Client: This site mixes exposed backbone and nonpolar patches with charges of both signs, so an antibody must fit against it while replacing the water around its polar groups. The target is a phage head-tail adaptor from Sphingomonas: MSRPGELSGRLRERIAILRRDEARDALGGADGGWHPMGDAWAAIEPAGTGAPVAGEAIRARPRWRMTVRAGAGLMPGDRIRWRGAVLRVRQATADPRLPDRILAEAEEEP

The starting Fv is: VH: QVQLQQPGAEVVKPGASVRLSCKASGYTFTNSYMNWVKQRPGQGLEWIGNIFPYWNAVNHNEKFKSKATLTADTSSSTAYMQLSSLTSDDSAVYYCARTTPGMSYLAYWGQGTTLTVSS VL: DVQMTQSPASLSVSVGETVTITCRASENIGDSLAWYQQKQGKSPQLLVYAASNLAAGVPSRFSGSGSGTQYSLKINSLQSEDFGSYYCQHSLDGKTTFGSGTKLEIK

Predicted starting complex, target first:
Amino acid sequence: MSRPGELSGRLRERIAILRRDEARDALGGADGGWHPMGDAWAAIEPAGTGAPVAGEAIRARPRWRMTVRAGAGLMPGDRIRWRGAVLRVRQATADPRLPDRILAEAEEEP
Amino acid sequence: QVQLQQPGAEVVKPGASVRLSCKASGYTFTNSYMNWVKQRPGQGLEWIGNIFPYWNAVNHNEKFKSKATLTADTSSSTAYMQLSSLTSDDSAVYYCARTTPGMSYLAYWGQGTTLTVSS
Amino acid sequence: DVQMTQSPASLSVSVGETVTITCRASENIGDSLAWYQQKQGKSPQLLVYAASNLAAGVPSRFSGSGSGTQYSLKINSLQSEDFGSYYCQHSLDGKTTFGSGTKLEIK
Repeated sequence: MSRPGELSGRLRERIAILRRDEARDALGGADGGWHPMGDAWAAIEPAGTGAPVAGEAIRARPRWRMTVRAGAGLMPGDRIRWRGAVLRVRQATADPRLPDRILAEAEEEP
Repeated sequence: QVQLQQPGAEVVKPGASVRLSCKASGYTFTNSYMNWVKQRPGQGLEWIGNIFPYWNAVNHNEKFKSKATLTADTSSSTAYMQLSSLTSDDSAVYYCARTTPGMSYLAYWGQGTTLTVSS
Repeated sequence: DVQMTQSPASLSVSVGETVTITCRASENIGDSLAWYQQKQGKSPQLLVYAASNLAAGVPSRFSGSGSGTQYSLKINSLQSEDFGSYYCQHSLDGKTTFGSGTKLEIK
């Protein structure tokens, strides 16, 4: 894995961040849908699989570890569109040793 | 209903500093960027920067990094921009503008503060 | 960083004409582009988001299109209330970039 001090060289994946808005919407509707927050550059690595899908031949969904700049505004619960896949951010944290970035874990959505 | 309230005008002297305010209501303040935009008379829009209060994260246009300091007070749902070492080039309308949650677009704008830097 | 090149800088047209304003990005930005209208003395207002979606209350004579690096705002059958300035906008990593603007003057 890259050392923390080489963040810019690691941010090579383009993602779209989407957020659910359950409040009133300036775009004319009480739309509980997903809305784009904007694009960001990310470092994305496999992180194993999520919780198993019981009763099926399918195992847990793929999990990904993601790093973005703190200013990109990524939050827990966001959707990520990446290379045709849709991911859901399950957790996001700020590491106090590395305040310029947010570390997130995301799972592919069915 | 989303509202962004800005003072209408400020008159200040060269060399001083000023702190412009943008009081927000009608949404979850921490979950959206608050943006600041400069517009000189007859000129286009210049993005100064924003703050994302959830992470207390600030983004700047590099042109304004030493000129503008962006902060937010979540207890009062108010964003602030301090402009330092004012010159006549800083005379402009300054807008605050908020993204909607889940949008990167500036759907809500304040009415703007007209800053006049005059000797 | 992404640069946004907007053209033309200004345009004089008559009511009823069709106008096209363009915005070029220095790299692929997908559909992550918005258009704003600013009337004289007023705050800007969102017209189009995600390249082609009209914001609430925007007349259907406005349309946005484009992908990749080239985007257009089209105004069919221009009305007198459409004069003003138009700006494209993109955001990346939380940073926002506006185009330089197009001043639309009604003849």

Consultant: Every structure and binding outcome here is a prediction from a modeled interface, with nothing measured. Binder residues carry HC or LC for heavy or light chain, and unprefixed residues are the target's. Numbering is sequential along each chain. Each mutant is built on the baseline, the best design so far.

Client: What happens with HC N59S, HC G102D and HC Y105L?

Consultant: Predicted affinity falls. The shorter serine loses a hydrogen bond to the G71 backbone, and the pose shifts. New contacts, including the aspartate against H35, apparently fail to compensate.

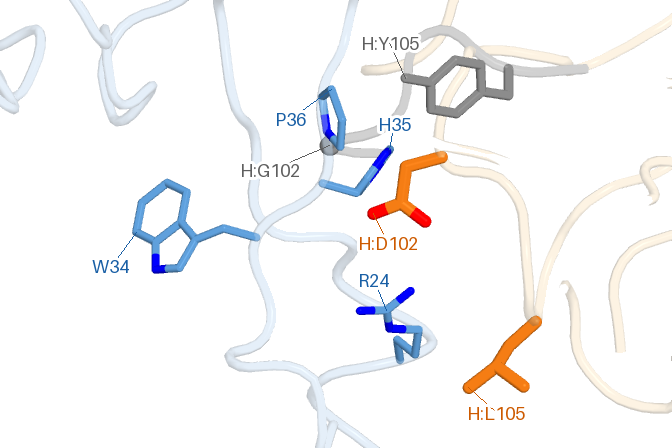
HC G102D and HC Y105L near target H35 and P36, overlaid on the new pose, with old side chains gray, new ones orange and target residues blue. These views use one predicted model apiece and draw its polar contacts as dashes; some don't hold up in repeat predictions, and the text doesn't count them.

Client: And HC G102L, HC S104N, LC E27R and LC G94A?

Consultant: Predicted affinity is far lower, with no reliable pose to inspect. LC E27 forms a salt bridge with R14 in the baseline, so charge reversal is one plausible cause.

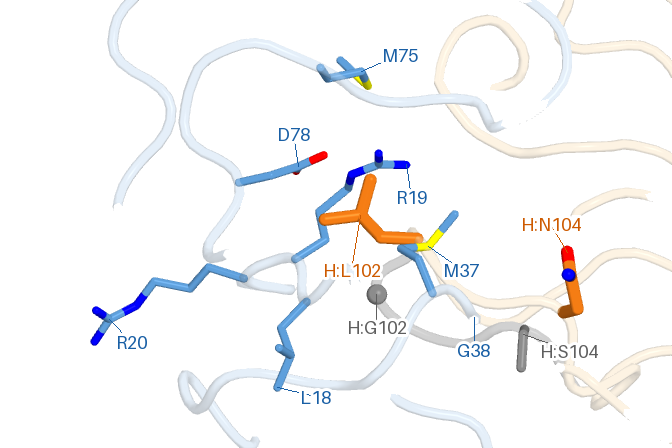
HC G102L and HC S104N on the earlier pose, near target R19 and M37.

Client: What about HC F52Y, HC Y54F, HC S104G and LC L92R?

Consultant: Predicted affinity decreases sharply, and the binding geometry is uncertain. LC L92 normally rests against R14, D39, A40 and W41. Arginine might spoil that fit and repel R14.

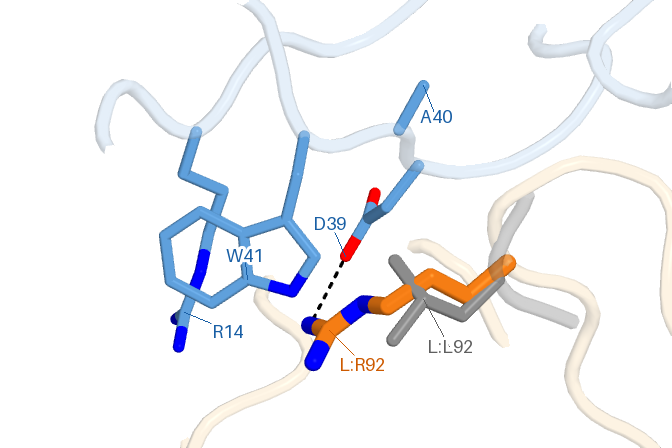
LC L92R beside target R14, D39, A40 and W41.

Client: How do HC Y54N, HC S104K, LC E27Y and LC A56S fare?

Consultant: They give much lower predicted affinity and no dependable pose. They remove both a ring lying against M75 and P76 and the charge paired with R14, and either loss could matter.

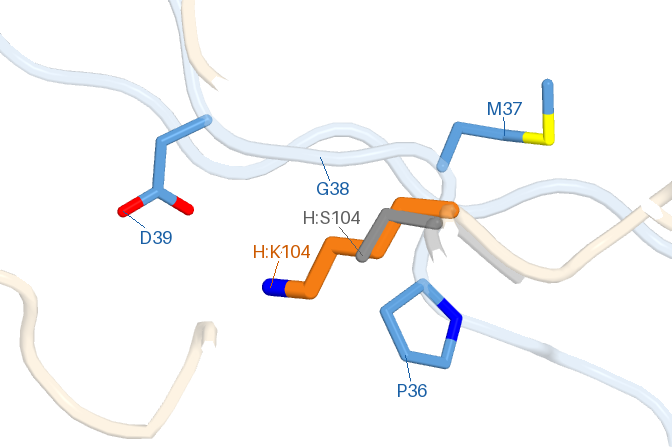
HC S104K near target P36 through D39.

Client: Take HC A57W with HC S104H.

Consultant: Predicted affinity falls steeply, again without a trustworthy pose. Tryptophan may crowd A70, where alanine fits, while histidine may disturb the backbone hydrogen bond between HC S104 and P36.

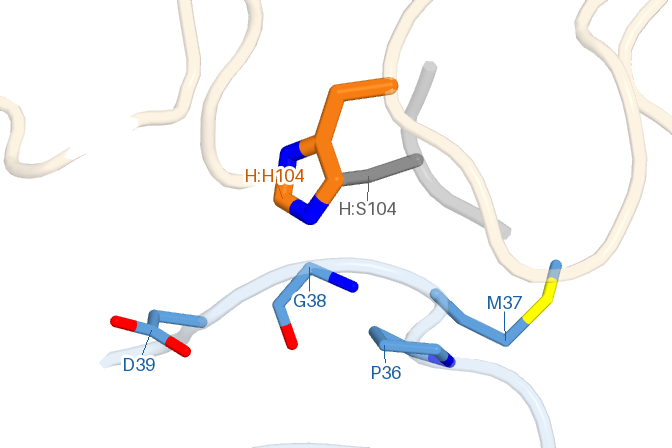
HC S104H near target P36 through D39.

Client: What do HC T100V and HC M103G do?

Consultant: Predicted affinity rises, making this the baseline. Valine picks up a nonpolar contact with L27, while glycine gives up methionine's packing against L27, H35 and P36. The loop may benefit from less bulk, but neither mutation is tested alone.

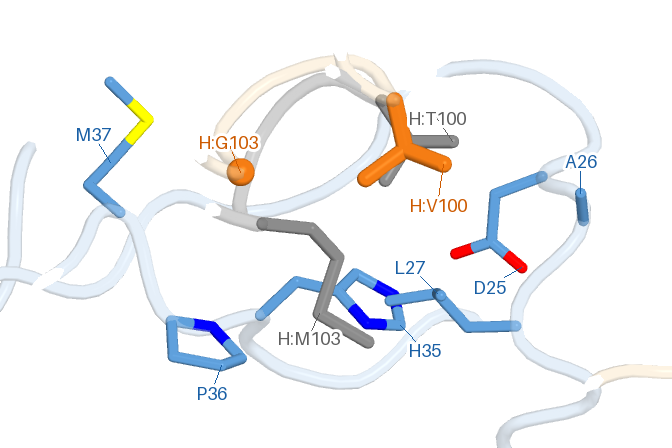
HC M103G and HC T100V near target L27, H35 and P36.

Client: And HC V100S, HC P101A and LC S32N?

Consultant: Predicted affinity increases, and all three carry forward. Serine loses the L27 contact, but alanine touches R19 as well as D21, and the longer asparagine hydrogen-bonds to D39. HC T28 also gains a hydrogen bond to E22. Together these seem to outweigh the loss.

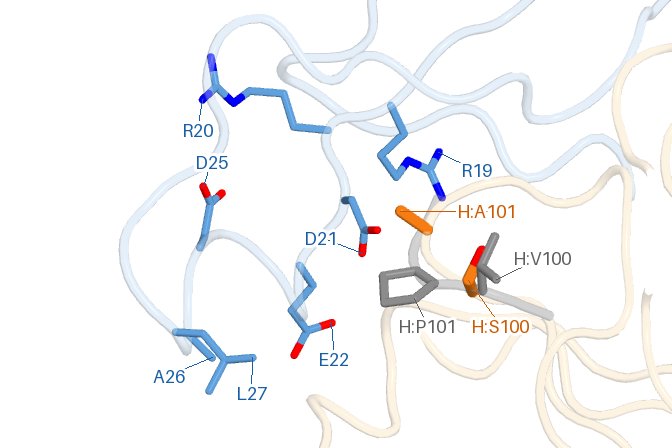
HC P101A and HC V100S near target R19, D21 and L27.

Client: What about HC A101P, HC G103M, LC D31E and LC N32S?

Consultant: This mutant's predicted affinity is lower. Methionine regains L27 and P36, but proline trades R19 and D21 for D25, and serine drops the D39 hydrogen bond. The glutamate finds no lasting partner. This suggests the replaced residues are useful as a group.

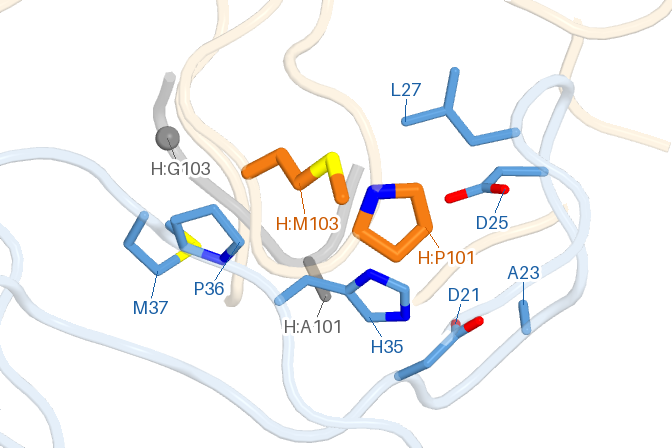
HC A101P and HC G103M near target D25, L27 and P36.

Client: Consider LC I29Y, LC G30I and LC D31F.

Consultant: Predicted affinity decreases. The new aromatic residues bond to R14 and D39 through their backbones, while HC T28 loses its bond to E22. The contacts don't clearly explain the decline.

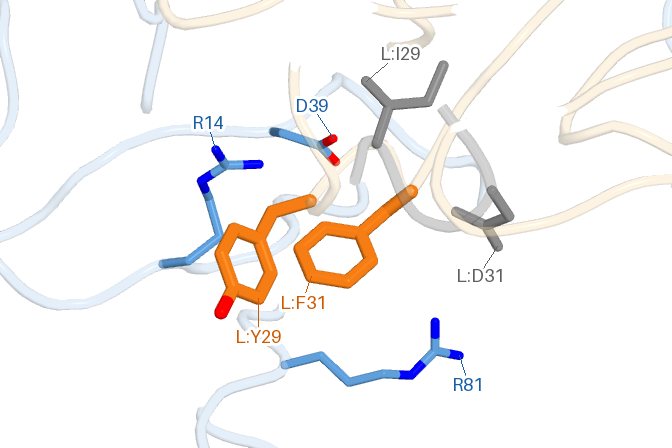
LC D31F and LC I29Y near target R14, D39 and R81.

Client: How about HC F52D, HC W55M and HC G103S?

Consultant: Predicted affinity is much lower, and no credible pose emerges. In the baseline, HC F52 covers G73 and M75, while HC W55 lies against A92, T93, A94 and I102 and hydrogen-bonds to the L74 backbone. Aspartate probably suits that largely nonpolar surface poorly, and methionine cannot donate the bond.

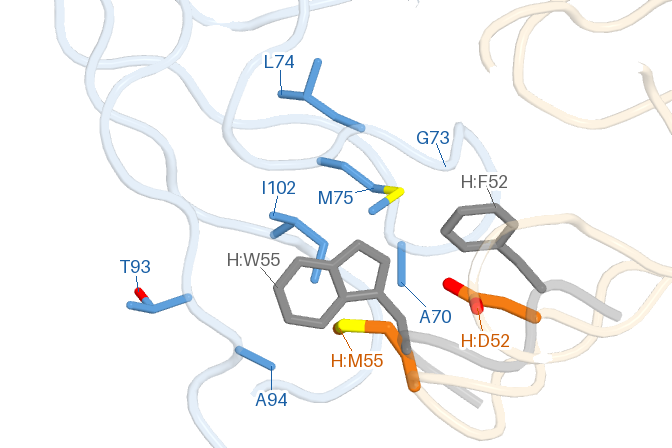
HC W55M and HC F52D on the earlier pose, near target L74, M75 and I102.

Client: And HC Y33D, HC Y105K and LC L92T?

Consultant: Predicted affinity falls a long way, leaving the pose unresolved. Aspartate is probably too short to replace HC Y33, which hydrogen-bonds to the backbone of G71, A72 and G73. Threonine also offers less nonpolar surface toward W41.

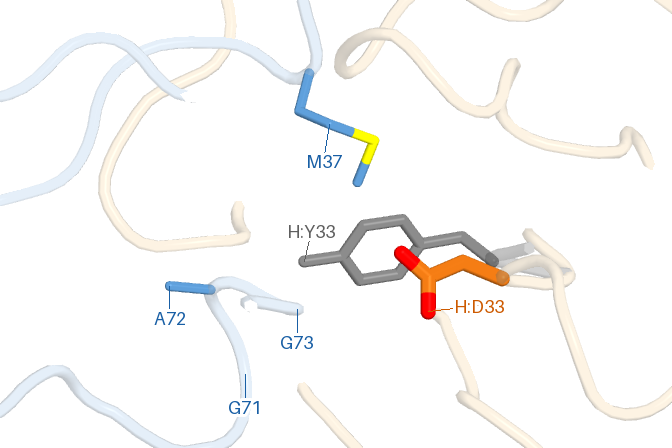
HC Y33D on the earlier pose, near target M37 and G71 through G73.

Client: What comes of HC W55F with LC D93M?

Consultant: A large decrease in predicted affinity, with no settled pose. Phenylalanine is aromatic but lacks the indole NH to bond with L74. Methionine could also cost the bond from LC D93 to the W41 backbone, so either may be responsible.

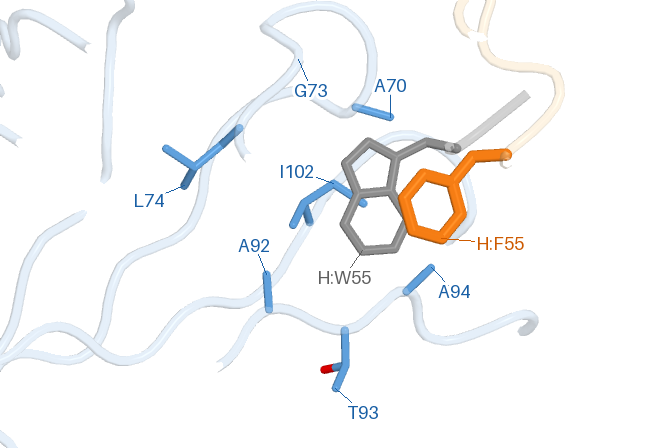
HC W55F on the earlier pose, near target L74, A94 and I102.

Client: Take HC W55L, HC A101Y, HC S104Y and LC Y49Q.

Consultant: Predicted affinity is far lower. Leucine contacts only G73, losing the L74 bond and tryptophan's whole patch, and glutamine loses P36. Both tyrosines make new contacts, seemingly too little to compensate.

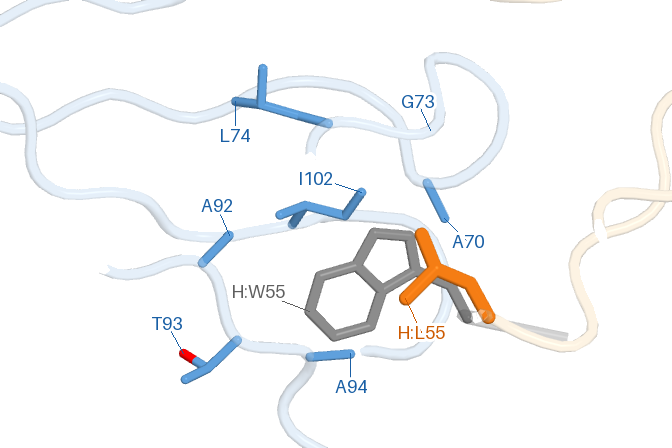
HC W55L near target G73, L74 and I102.

Client: What about HC G102H, HC G103D and HC Y108F?

Consultant: Predicted affinity falls. Histidine hydrogen-bonds to H35, but aspartate only grazes H35 and P36, and HC S104 loses its backbone bond to M37. That loss and an unpaired charge are possible costs.

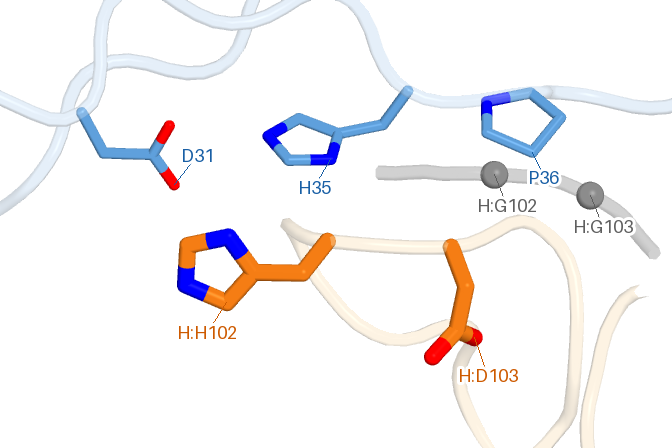
HC G102H and HC G103D near target H35 and P36, overlaid on the new pose.

Client: And HC Y54F, HC G102R, HC Y105R and HC L106P?

Consultant: Predicted affinity is higher, so this becomes the baseline. In a shifted pose, HC R105 forms a salt bridge with D21 and lies against H35, whereas tyrosine only brushes P36. HC R102 reaches H35 and P36, though close to the like charge of R81. These gains may outweigh the lost contacts of HC A101 with D21 and HC S104 with M37. Phenylalanine keeps M75 and P76 without a hydroxyl, and proline makes no persistent contact.

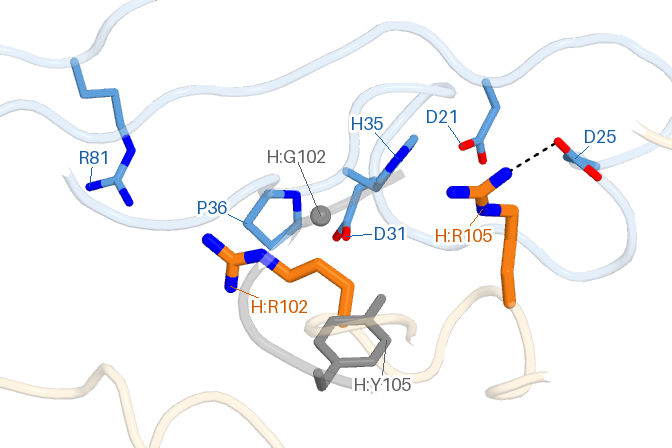
HC G102R and HC Y105R near target D21, H35 and R81, overlaid on the new pose.

Client: How do HC S104G, LC G30I and LC D31F compare?

Consultant: Predicted affinity decreases. Glycine gains a backbone bond to P36, isoleucine settles around R14 and D39, and phenylalanine meets L18 and R81. However, the pose moves, and HC Y33, HC F54 and HC A57 lose packing against G71, P76 and A70, respectively. The gains appear to come at those contacts' expense.

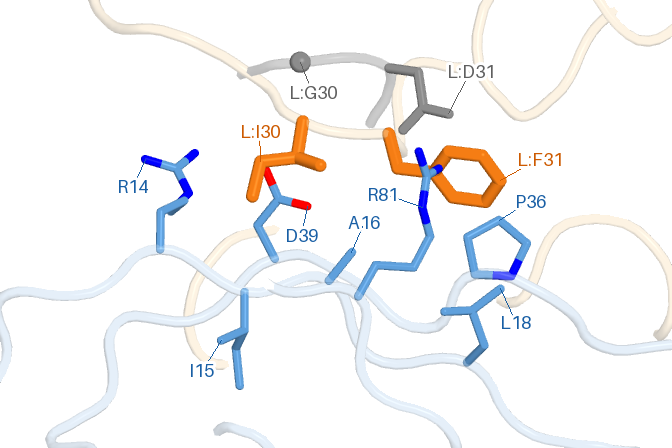
LC G30I and LC D31F near target R14, L18, D39 and R81, overlaid on the new pose.

Client: What about HC M34I, HC T99R and HC S104G?

Consultant: Predicted affinity is lower. Only arginine reaches the target, skimming M37. HC Y33 loses its packing against G71 while LC E27 regains its R14 salt bridge, so the cause may be indirect.

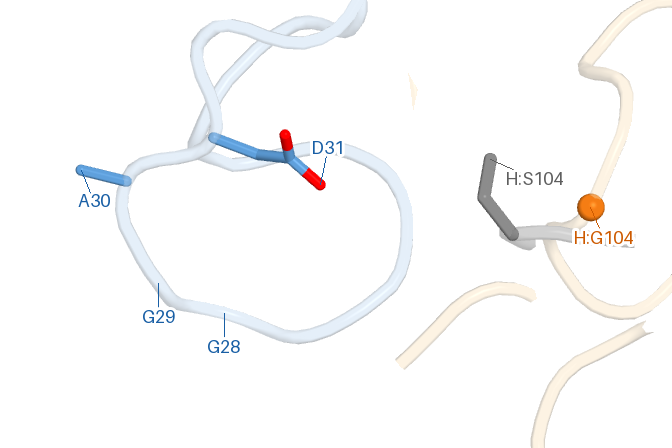
HC S104G with target G28 through D31.

Client: Which design is best overall?

Consultant: The one combining HC Y54F, HC T100S, HC P101A, HC G102R, HC M103G, HC Y105R, HC L106P and LC S32N. Its predicted affinity is far higher than the starting design's, and its interface is modeled with confidence: VH: QVQLQQPGAEVVKPGASVRLSCKASGYTFTNSYMNWVKQRPGQGLEWIGNIFPFWNAVNHNEKFKSKATLTADTSSSTAYMQLSSLTSDDSAVYYCARTSARGSRPAYWGQGTTLTVSS VL: DVQMTQSPASLSVSVGETVTITCRASENIGDNLAWYQQKQGKSPQLLVYAASNLAAGVPSRFSGSGSGTQYSLKINSLQSEDFGSYYCQHSLDGKTTFGSGTKLEIK

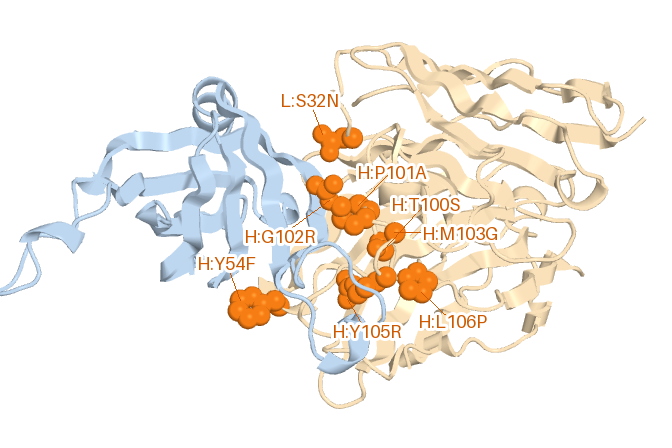
The final complex, with the target pale blue, the binder pale orange and side chains that differ from the start as orange spheres.

Client: So what does this target want from a binder?

Consultant: The predictions favor an aromatic core that also satisfies exposed backbone: HC Y33 bonding to G71 through G73, HC W55 bonding to L74 beside I102, and rings at HC 52 and HC 54 over M75. Small HC A57 and the amide of HC N59 complete that patch.

Around it, they favor nonpolar LC L92 against W41, with LC N32 and LC D93 hydrogen-bonding to D39. In the third HC binding loop, they favor small residues at HC 100, HC 101 and HC 103, with arginines at HC 102 and HC 105 reaching H35 and D21.

They disfavor shrinking or charging the aromatic core, and adding peripheral bulk that pulls it out of place. Because the mutations come in groups, each single-position preference remains an inference.